Client: What surface of the target does this nanobody cover?

Consultant: It covers one face of a helix, with the adjoining loops and strand, on a glyoxalase-like domain-containing protein from the Terrabacteria group. The structures and binding effects are a prediction model's guesses, presumably sensible but not measured.

Client: Here are the sequences, each numbered sequentially rather than by an antibody scheme.

Target: MELVFVLDCRAPDTLADFWAAALGYERGVFDPPYVKLTDPSGNGPPLLLQRVPEPKTVKNRMHLDLRVADMDAELARVGGLGATVVRGPFVDDGWPTTVLADPEGNEFCVIVPPGEENP

Starting nanobody: QVQLVESGGGMVQPGGSLRLSCAASGFTVGDVAMSWVRRAPGKGPEWVSTITRGRGKPSYADSVKGRFTISRDNAKNTLYLQMNSLKPEDTALYYCTAVLYPYDYGSGGSSTYWGQGTQVTVSS

Structure prediction before any mutation:
């Protein structure tokens, strides 16, 4: 069995540039309706972007968490790539947490494991 | 209200140097984390460097480590990128960016602000 995450979106060719840069993944060519993103290390699951006709109208009920050591640095990095802050920062069960949206409004989080916050 | 204006780009030979500036208004550069991002022709955004708020911890993409230095001057409210040992693959439109939390600066709109960019061209 191979696990693959699929993100439905409006413009996979454009959105792939954001997620490839944010995750450090390699994007494939646009093979309509798909763009596949793969972790060059081979450790992370592929992310498949799939074009769908329906718009996003409600909050996504599945989202990625980016676990990092430095909240401030990561927010600046992904923000520069095209992410926007939706809510936060706040502490969730001892985890500093910020909710962001990708360029199409799909929610994801940046979180810091407790005791990992770094100078 | 919030505005970022980049300058200092230009044409330079491989091995040369440039210093980019990003003049900020509507917030104090030391109060937010700021980044440089570049976009080569026909390509998506590539993160280059970030400096965090306060003491200002710098970080860099592997492709520019040892060659580029991010800094800021709080008195001039300006962010800088010193680029040394430039290579043809550094050719891109360079933007500075700032992320303001919604309830601080961006509560009336965007949390992320971008300048118009400054072109850097490295060619022999």
């Amino acid at each position: 069995m191979e696990l693959v995450f699929v993100l439905d979106c409006r413009a996979p060719d454009t959105l792939a540039d954001f997620w490839a840069a944010a995750l450090g993944y390699e994007r494939g060519v646009f093979d309509p309706p798909y763009v596949k993103l793969t972790d060059p290390s081979g450790n992370g699951p592929p992310l498949l972007l799939q074009r769908v006709p329906e718009p996003k109208t409600v909050k996504n009920r599945m989202h990625l968490d980016l676990r990092v050591a430095d909240m401030d640095a990561e927010l600046a990095r992904v923000g520069g790539l095209g992410a926007t802050v939706v809510r936060g920062p706040f502490v969730d069960d001892g985890w500093p947490t910020t909710v962001l949206a990708d360029p199409e409004g799909n929610e994801f989080c940046v979180i810091v494991p407790p005791g990992e916050e770094n100078p | 209200q919030v505005q970022l204006v980049e300058s200092g780009g230009g044409m330079v030979q491989p091995g040369g140097s440039l210093r980019l500036s990003c003049a900020a208004s509507g917030f104090t550069v030391g109060d937010v984390a700021m980044s440089w991002v570049r976009r080569a022709p026909g390509k998506g955004p590539e993160w280059v460097s970030t400096i965090t708020r306060g003491r200002g911890k710098p970080s860099y993409a592997d492709s520019v480590k040892g060659r580029f230095t991010i800094s800021r001057d709080n008195a001039k409210n300006t962010l800088y990128l010193q680029m040394n040992s430039l290579k043809p693959e550094d050719t891109a439109l360079y933007y500075c960016t700032a992320v303001l939390y919604p309830y601080d600066y961006g509560s009336g709109g965007s949390s992320t602000y971008w300048g118009q960019g400054t072109q850097v061209t490295v060619s022999s």

What happens with the nanobody substitutions serine 35 to glutamine and threonine 112 to asparagine?

Consultant: Ser35 in CDR1 hydrogen-bonds to the backbone of target Ala76. Thr112 in CDR3 rests against target Gly79 and bonds to the backbone of target Ala83. Predicted affinity falls sharply, and no reliable binding pose emerges. Both replacements can form hydrogen bonds, but probably reach too far for such close backbone contacts.

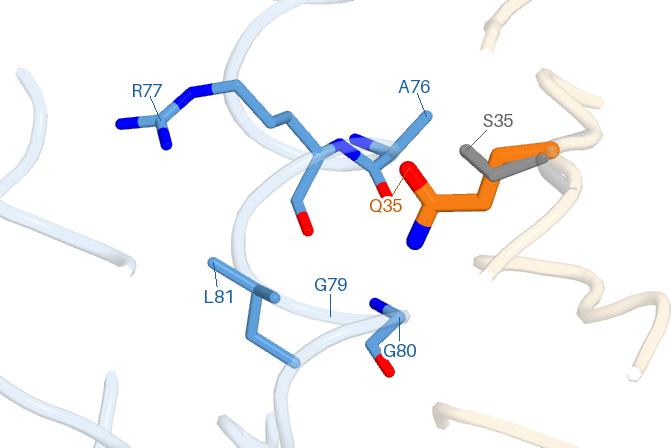
Serine 35 (gray) to glutamine (orange), overlaid on the earlier pose, with target Ala76, Gly79 and Gly80 in blue. Each close-up shows one of several predicted models, with close polar atoms joined by dashes; a bond that most other predictions lack is treated as absent in the text.

Client: What about tyrosine 101 to leucine with glycine 109 to proline?

Consultant: In CDR3, Tyr101 lies against target Leu75 and Pro89, while Gly109 has no stable contact. This variant is predicted to bind more tightly and becomes the working design. Leu101 keeps both partners and Pro109 gains none, though binder Ser111 loses its hold on target Val85. Leucine may suit the nonpolar patch, or proline may stiffen the loop.

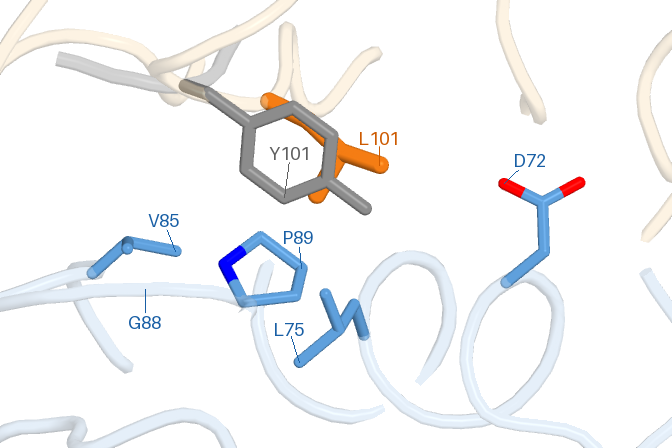
Tyrosine 101 to leucine, with target Leu75, Val85 and Pro89.

Client: And alanine 33 to glycine, proline 102 to tyrosine and serine 107 to threonine?

Consultant: Ala33 in CDR1 sits against target Asp72. In CDR3, Pro102 grazes target Gly88 and Ser107 has no lasting partner. The calculation disfavors this variant. Gly33 only brushes target Ala76, and neither other new residue engages. Binder Arg53 loses its backbone hydrogen bond to target Asp72, and binder Val99 its packing against target Gly79. Removing a methyl group and a rigid proline may loosen the loops.

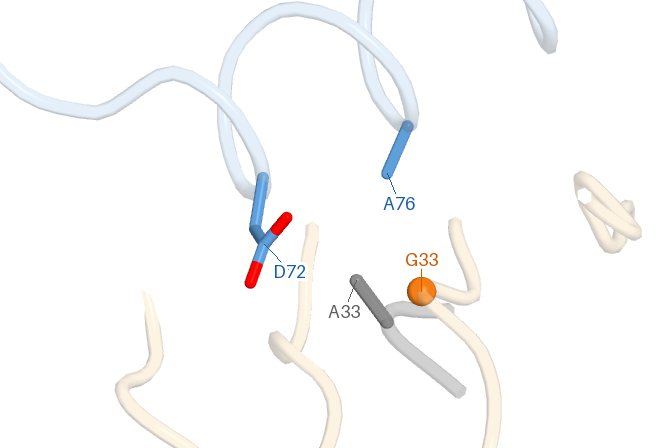
Alanine 33 to glycine, with target Asp72 and Ala76.

Client: How do valine 99 to histidine and leucine 101 to tyrosine fare?

Consultant: Val99 in CDR3 meets target Gly79, and Leu101 meets target Leu75 and Pro89. Predicted affinity is much lower, with no convincing placement of the nanobody. Since the starting design accommodates Tyr101, histidine crowding the helix is the likelier cause.

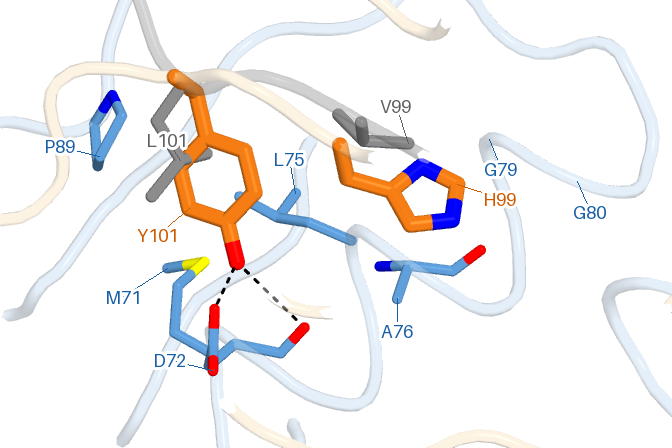
Valine 99 to histidine and leucine 101 to tyrosine, with target Leu75, Gly79 and Pro89.

Client: What of threonine 97 to isoleucine with serine 111 to threonine?

Consultant: Thr97, at the base of CDR3, touches target Gly80; binder Ser111 currently has no steady partner. The pair is strongly disfavored by the calculation, and the pose becomes uncertain. Glycine lets a binder approach the helix closely, so there may be little room for isoleucine, although either substitution could be responsible.

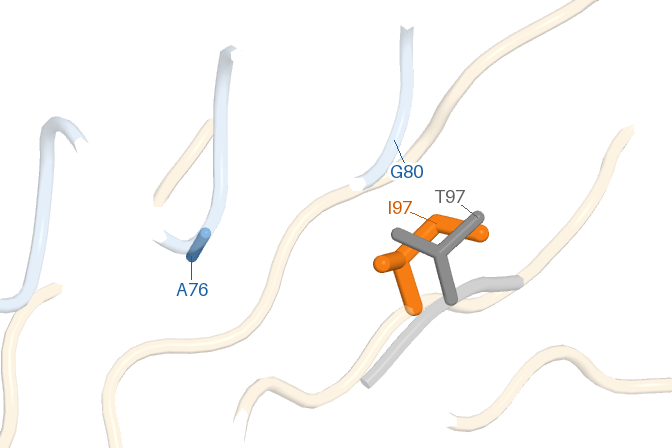
Threonine 97 to isoleucine, with target Ala76 and Gly80.

Client: What does tyrosine 103 to serine do?

Consultant: Tyr103 in CDR3 leans on target Pro89. Predicted affinity rises, and Ser103 joins the working design. Serine makes no persistent contact, so the contacts do not explain the gain. Perhaps the loop settles more easily without the bulky ring.

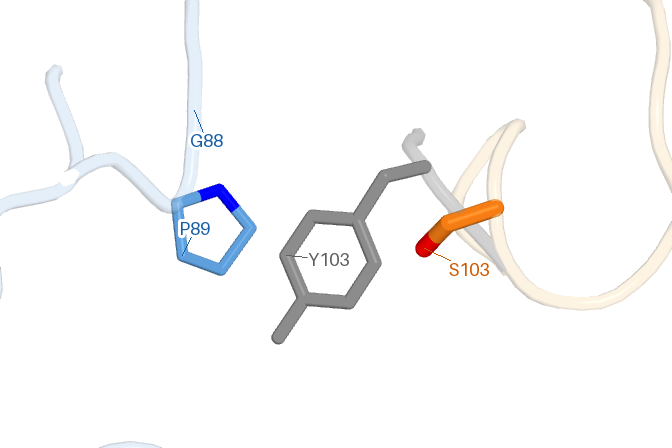
Tyrosine 103 to serine, with target Gly88 and Pro89.

Client: How about arginine 55 to glutamate, proline 58 to isoleucine and tyrosine 105 to valine?

Consultant: Arg55 and Pro58 in CDR2 and Tyr105 in CDR3 all lack stable target contacts. Predicted affinity is higher, and all three substitutions are carried forward. The new residues do not engage either, but binder Lys57 gains a salt bridge to target Asp70, and binder Ser111 regains its packing and hydrogen bond with target Val85. Binder Val99 and Ser110 ease away from target Gly79 and Val85, respectively. The benefit seems indirect, possibly through rearranged loops.

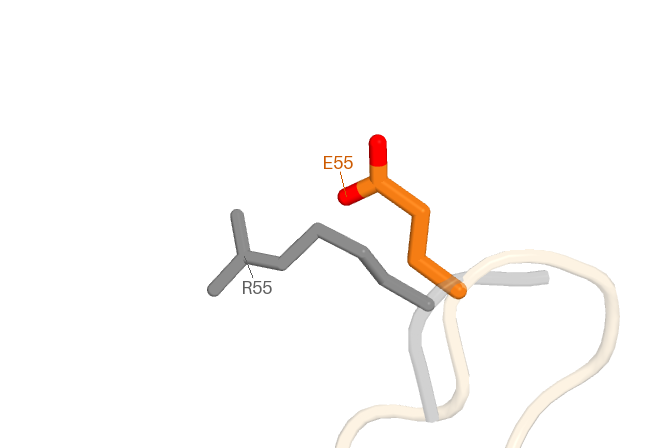
Arginine 55 to glutamate, with no target residue near enough to draw.

Client: What follows from serine 35 to tyrosine and serine 111 to valine?

Consultant: These serines hydrogen-bond to the target backbone at Ala76 and Val85, respectively. The variant is predicted to bind far more weakly and has no dependable pose. Valine lacks a hydroxyl, and tyrosine carries its own on a ring that is probably too large to fit against the helix.

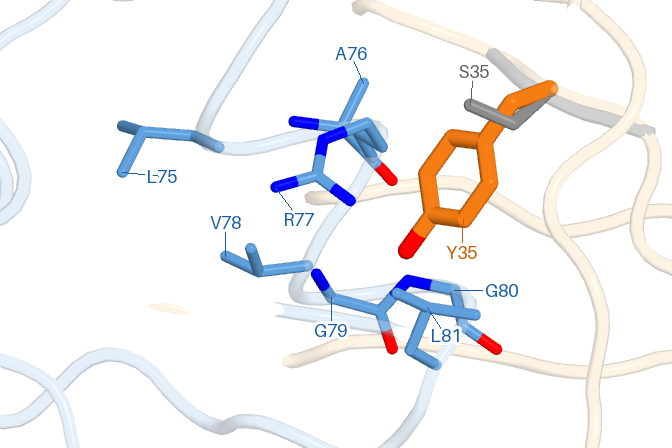
Serine 35 to tyrosine, overlaid on the earlier pose, with target Ala76, Gly79 and Gly80.

Client: And alanine 33 to lysine alone?

Consultant: Binder Ala33 tucks against target Asp72. Predicted affinity falls steeply, leaving no well-defined complex. Lysine might seem a natural partner for aspartate, but this spot apparently lacks room for a long side chain, whatever its charge.

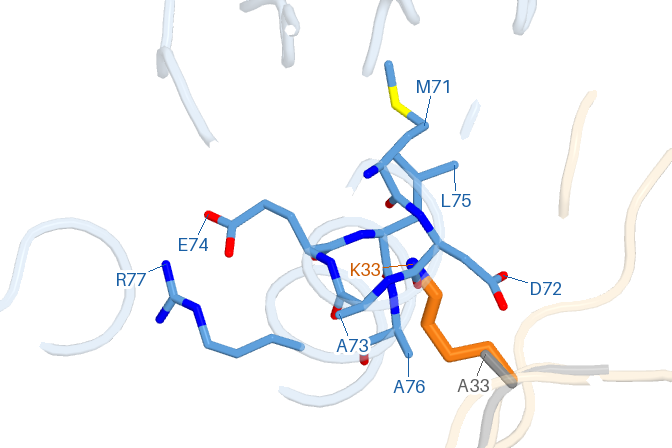
Alanine 33 to lysine, overlaid on the earlier pose, with target Asp72, Leu75 and Ala76.

Client: What about glycine 30 to arginine and isoleucine 58 to threonine?

Consultant: Neither Gly30 in CDR1 nor Ile58 in CDR2 touches the target consistently. Predicted affinity is essentially unchanged, and the working design stays as it is. The replacements also find no partners, which suggests these positions have some freedom.

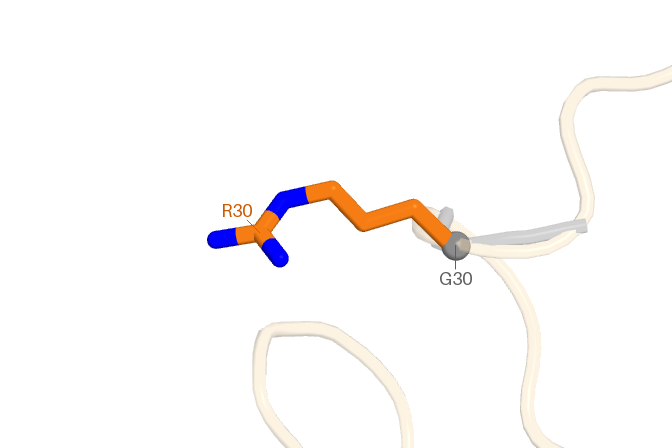
Glycine 30 to arginine, with no target residue near enough to draw.

Client: Suppose we change leucine 100 to asparagine, proline 102 to tyrosine and serine 103 to phenylalanine?

Consultant: Of these CDR3 residues, only Pro102 has even a light contact, with target Gly88. The calculation heavily disfavors the combination. None of the new side chains settles on the target. Binder Leu101 shifts from target Val85 to Leu75, binder Trp114 meets target Gly82, and binder Arg53 loses its backbone bond to target Asp72. A reshaped CDR3 may be tilting the whole interface.

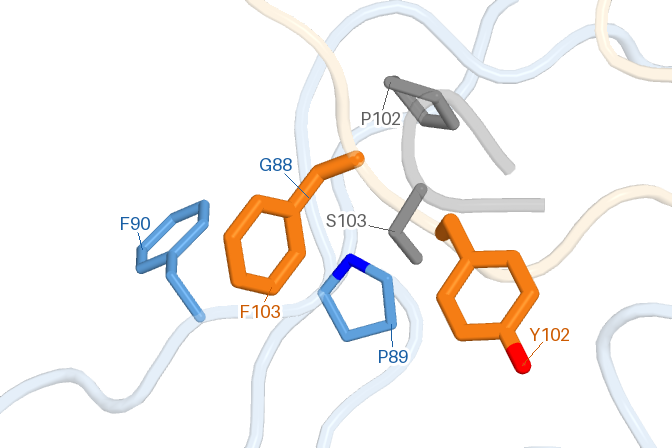
Proline 102 to tyrosine and serine 103 to phenylalanine, with the earlier binder overlaid on the new pose beside target Gly88, Pro89 and Phe90.

Client: How do alanine 33 to aspartate, arginine 53 to tyrosine and threonine 112 to leucine compare?

Consultant: Binder Ala33 and Arg53 both contact target Asp72, with the CDR2 arginine forming a salt bridge. Binder Thr112 contacts target Gly79 and Ala83. Predicted affinity is far lower, and no trustworthy pose remains. Each substitution has a plausible cost: aspartate puts like charges together, tyrosine removes the salt bridge, and leucine replaces a hydroxyl with bulk.

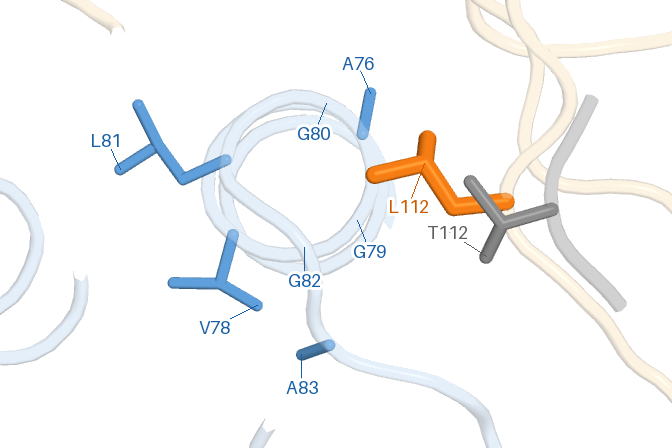
Threonine 112 to leucine, overlaid on the earlier pose, with target Gly79, Gly82 and Ala83.

Client: And arginine 53 to glutamine, threonine 97 to glutamine and threonine 112 to serine?

Consultant: Binder Arg53 pairs with target Asp72, while the threonines cover target Gly79, Gly80 and Ala83. This variant is predicted to bind much more weakly, with its placement unresolved. Serine keeps a hydroxyl, so the lost charge or the longer side chain at binder position 97 seems more suspect, though neither is isolated here.

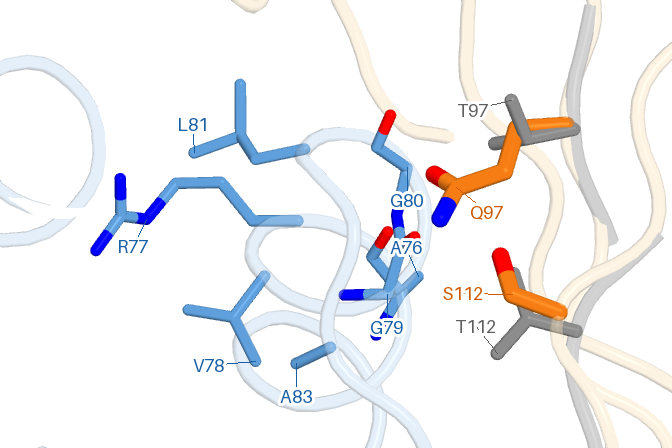
Threonine 97 to glutamine and threonine 112 to serine, overlaid on the earlier pose, with target Gly79, Gly80 and Ala83.

Client: What does arginine 53 to asparagine do by itself?

Consultant: Binder Arg53 holds target Asp72 through packing, a salt bridge and a hydrogen bond from its own backbone. Predicted affinity falls a long way. Asn53 only skims that aspartate, and binder Ser111 loses its contacts with target Val85. The long, positive side chain appears to steady the wider interface.

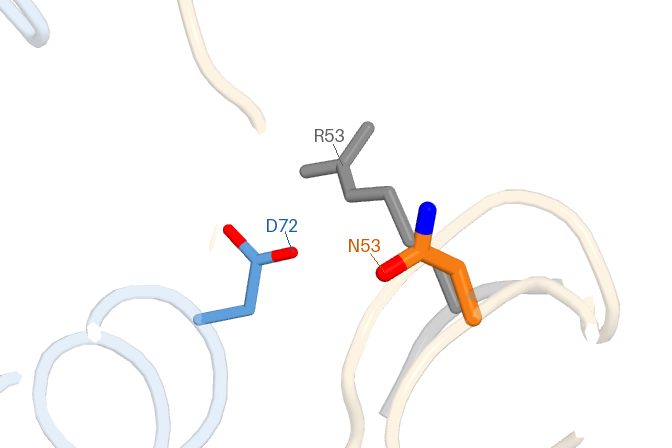
Arginine 53 to asparagine, with target Asp72.

Client: What about valine 99 to aspartate with leucine 101 to isoleucine?

Consultant: Binder Val99 lightly touches target Leu75, Ala76, Gly79 and Val85, and binder Leu101 rests on target Val85 and Pro89. The pair is strongly disfavored by the calculation and yields no clear pose. Burying a charge against this nonpolar patch is probably costly, though isoleucine's different branching may contribute.

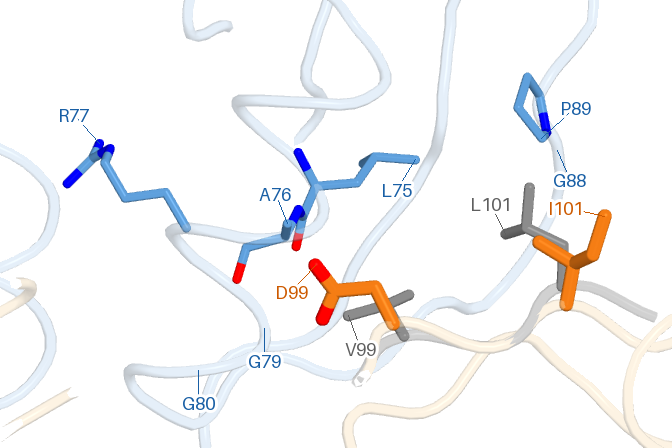
Valine 99 to aspartate and leucine 101 to isoleucine, overlaid on the earlier pose, with target Leu75, Gly79 and Pro89.

Client: And threonine 50 to glutamate with serine 111 to leucine?

Consultant: Thr50 in CDR2 brushes target Ala73, Ala76 and Arg77, while binder Ser111 bonds to the backbone of target Val85. Predicted affinity is much lower, and the nanobody finds no settled position. Glutamate may be too large despite the nearby arginine, and leucine cannot make serine's side-chain hydrogen bond.

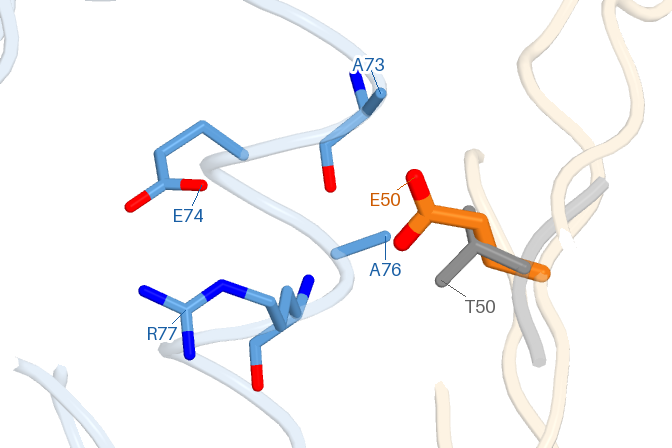
Threonine 50 to glutamate, with target Ala73, Glu74, Ala76 and Arg77.

Client: Which design comes out best overall?

Consultant: It is the working design carrying arginine 55 to glutamate, proline 58 to isoleucine, tyrosine 101 to leucine, tyrosine 103 to serine, tyrosine 105 to valine and glycine 109 to proline. Its predicted affinity is far higher than the starting nanobody's, and its interface is modelled with confidence.

Final nanobody: QVQLVESGGGMVQPGGSLRLSCAASGFTVGDVAMSWVRRAPGKGPEWVSTITRGEGKISYADSVKGRFTISRDNAKNTLYLQMNSLKPEDTALYYCTAVLLPSDVGSGPSSTYWGQGTQVTVSS

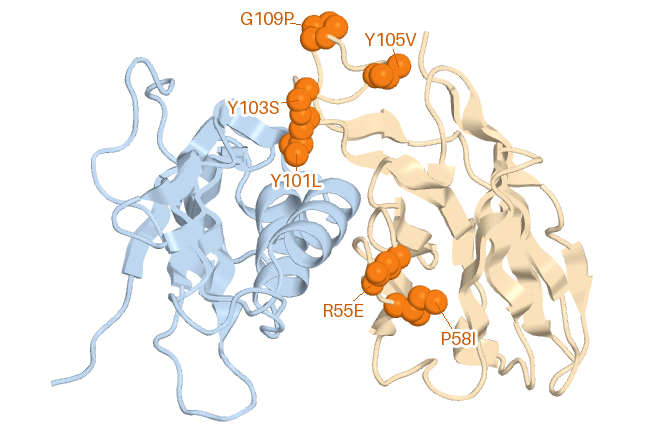
The final complex, with the target pale blue, the binder pale orange and side chains that differ from the start as orange spheres.

Client: So what does this target want from a binder?

Consultant: The predictions favor positive side chains at the acidic end of the helix, with binder Arg53 on target Asp72 and, on less direct evidence, binder Lys57 on target Asp70. Along the flat helix face they favor compact binder residues: Ala33, Thr50, Thr97 and Val99. The small hydroxyl side chains of binder Ser35, Ser111 and Thr112 bond to the target backbone at Ala76, Val85 and Ala83. Binder Leu101 supplies nonpolar packing against target Val85 and Pro89, while framework Val37, Pro45 and Trp47 cover target Gly80, Leu81 and Arg77.

The calculation disfavors losing the binder's Arg53 or adding bulk or charge where it lies close to the helix. Single substitutions support this at binder positions 33 and 53; elsewhere it is inferred from combinations. The favored variants leave that close-fitting core intact and adjust the surrounding loops, each including a smaller residue in place of a CDR3 tyrosine.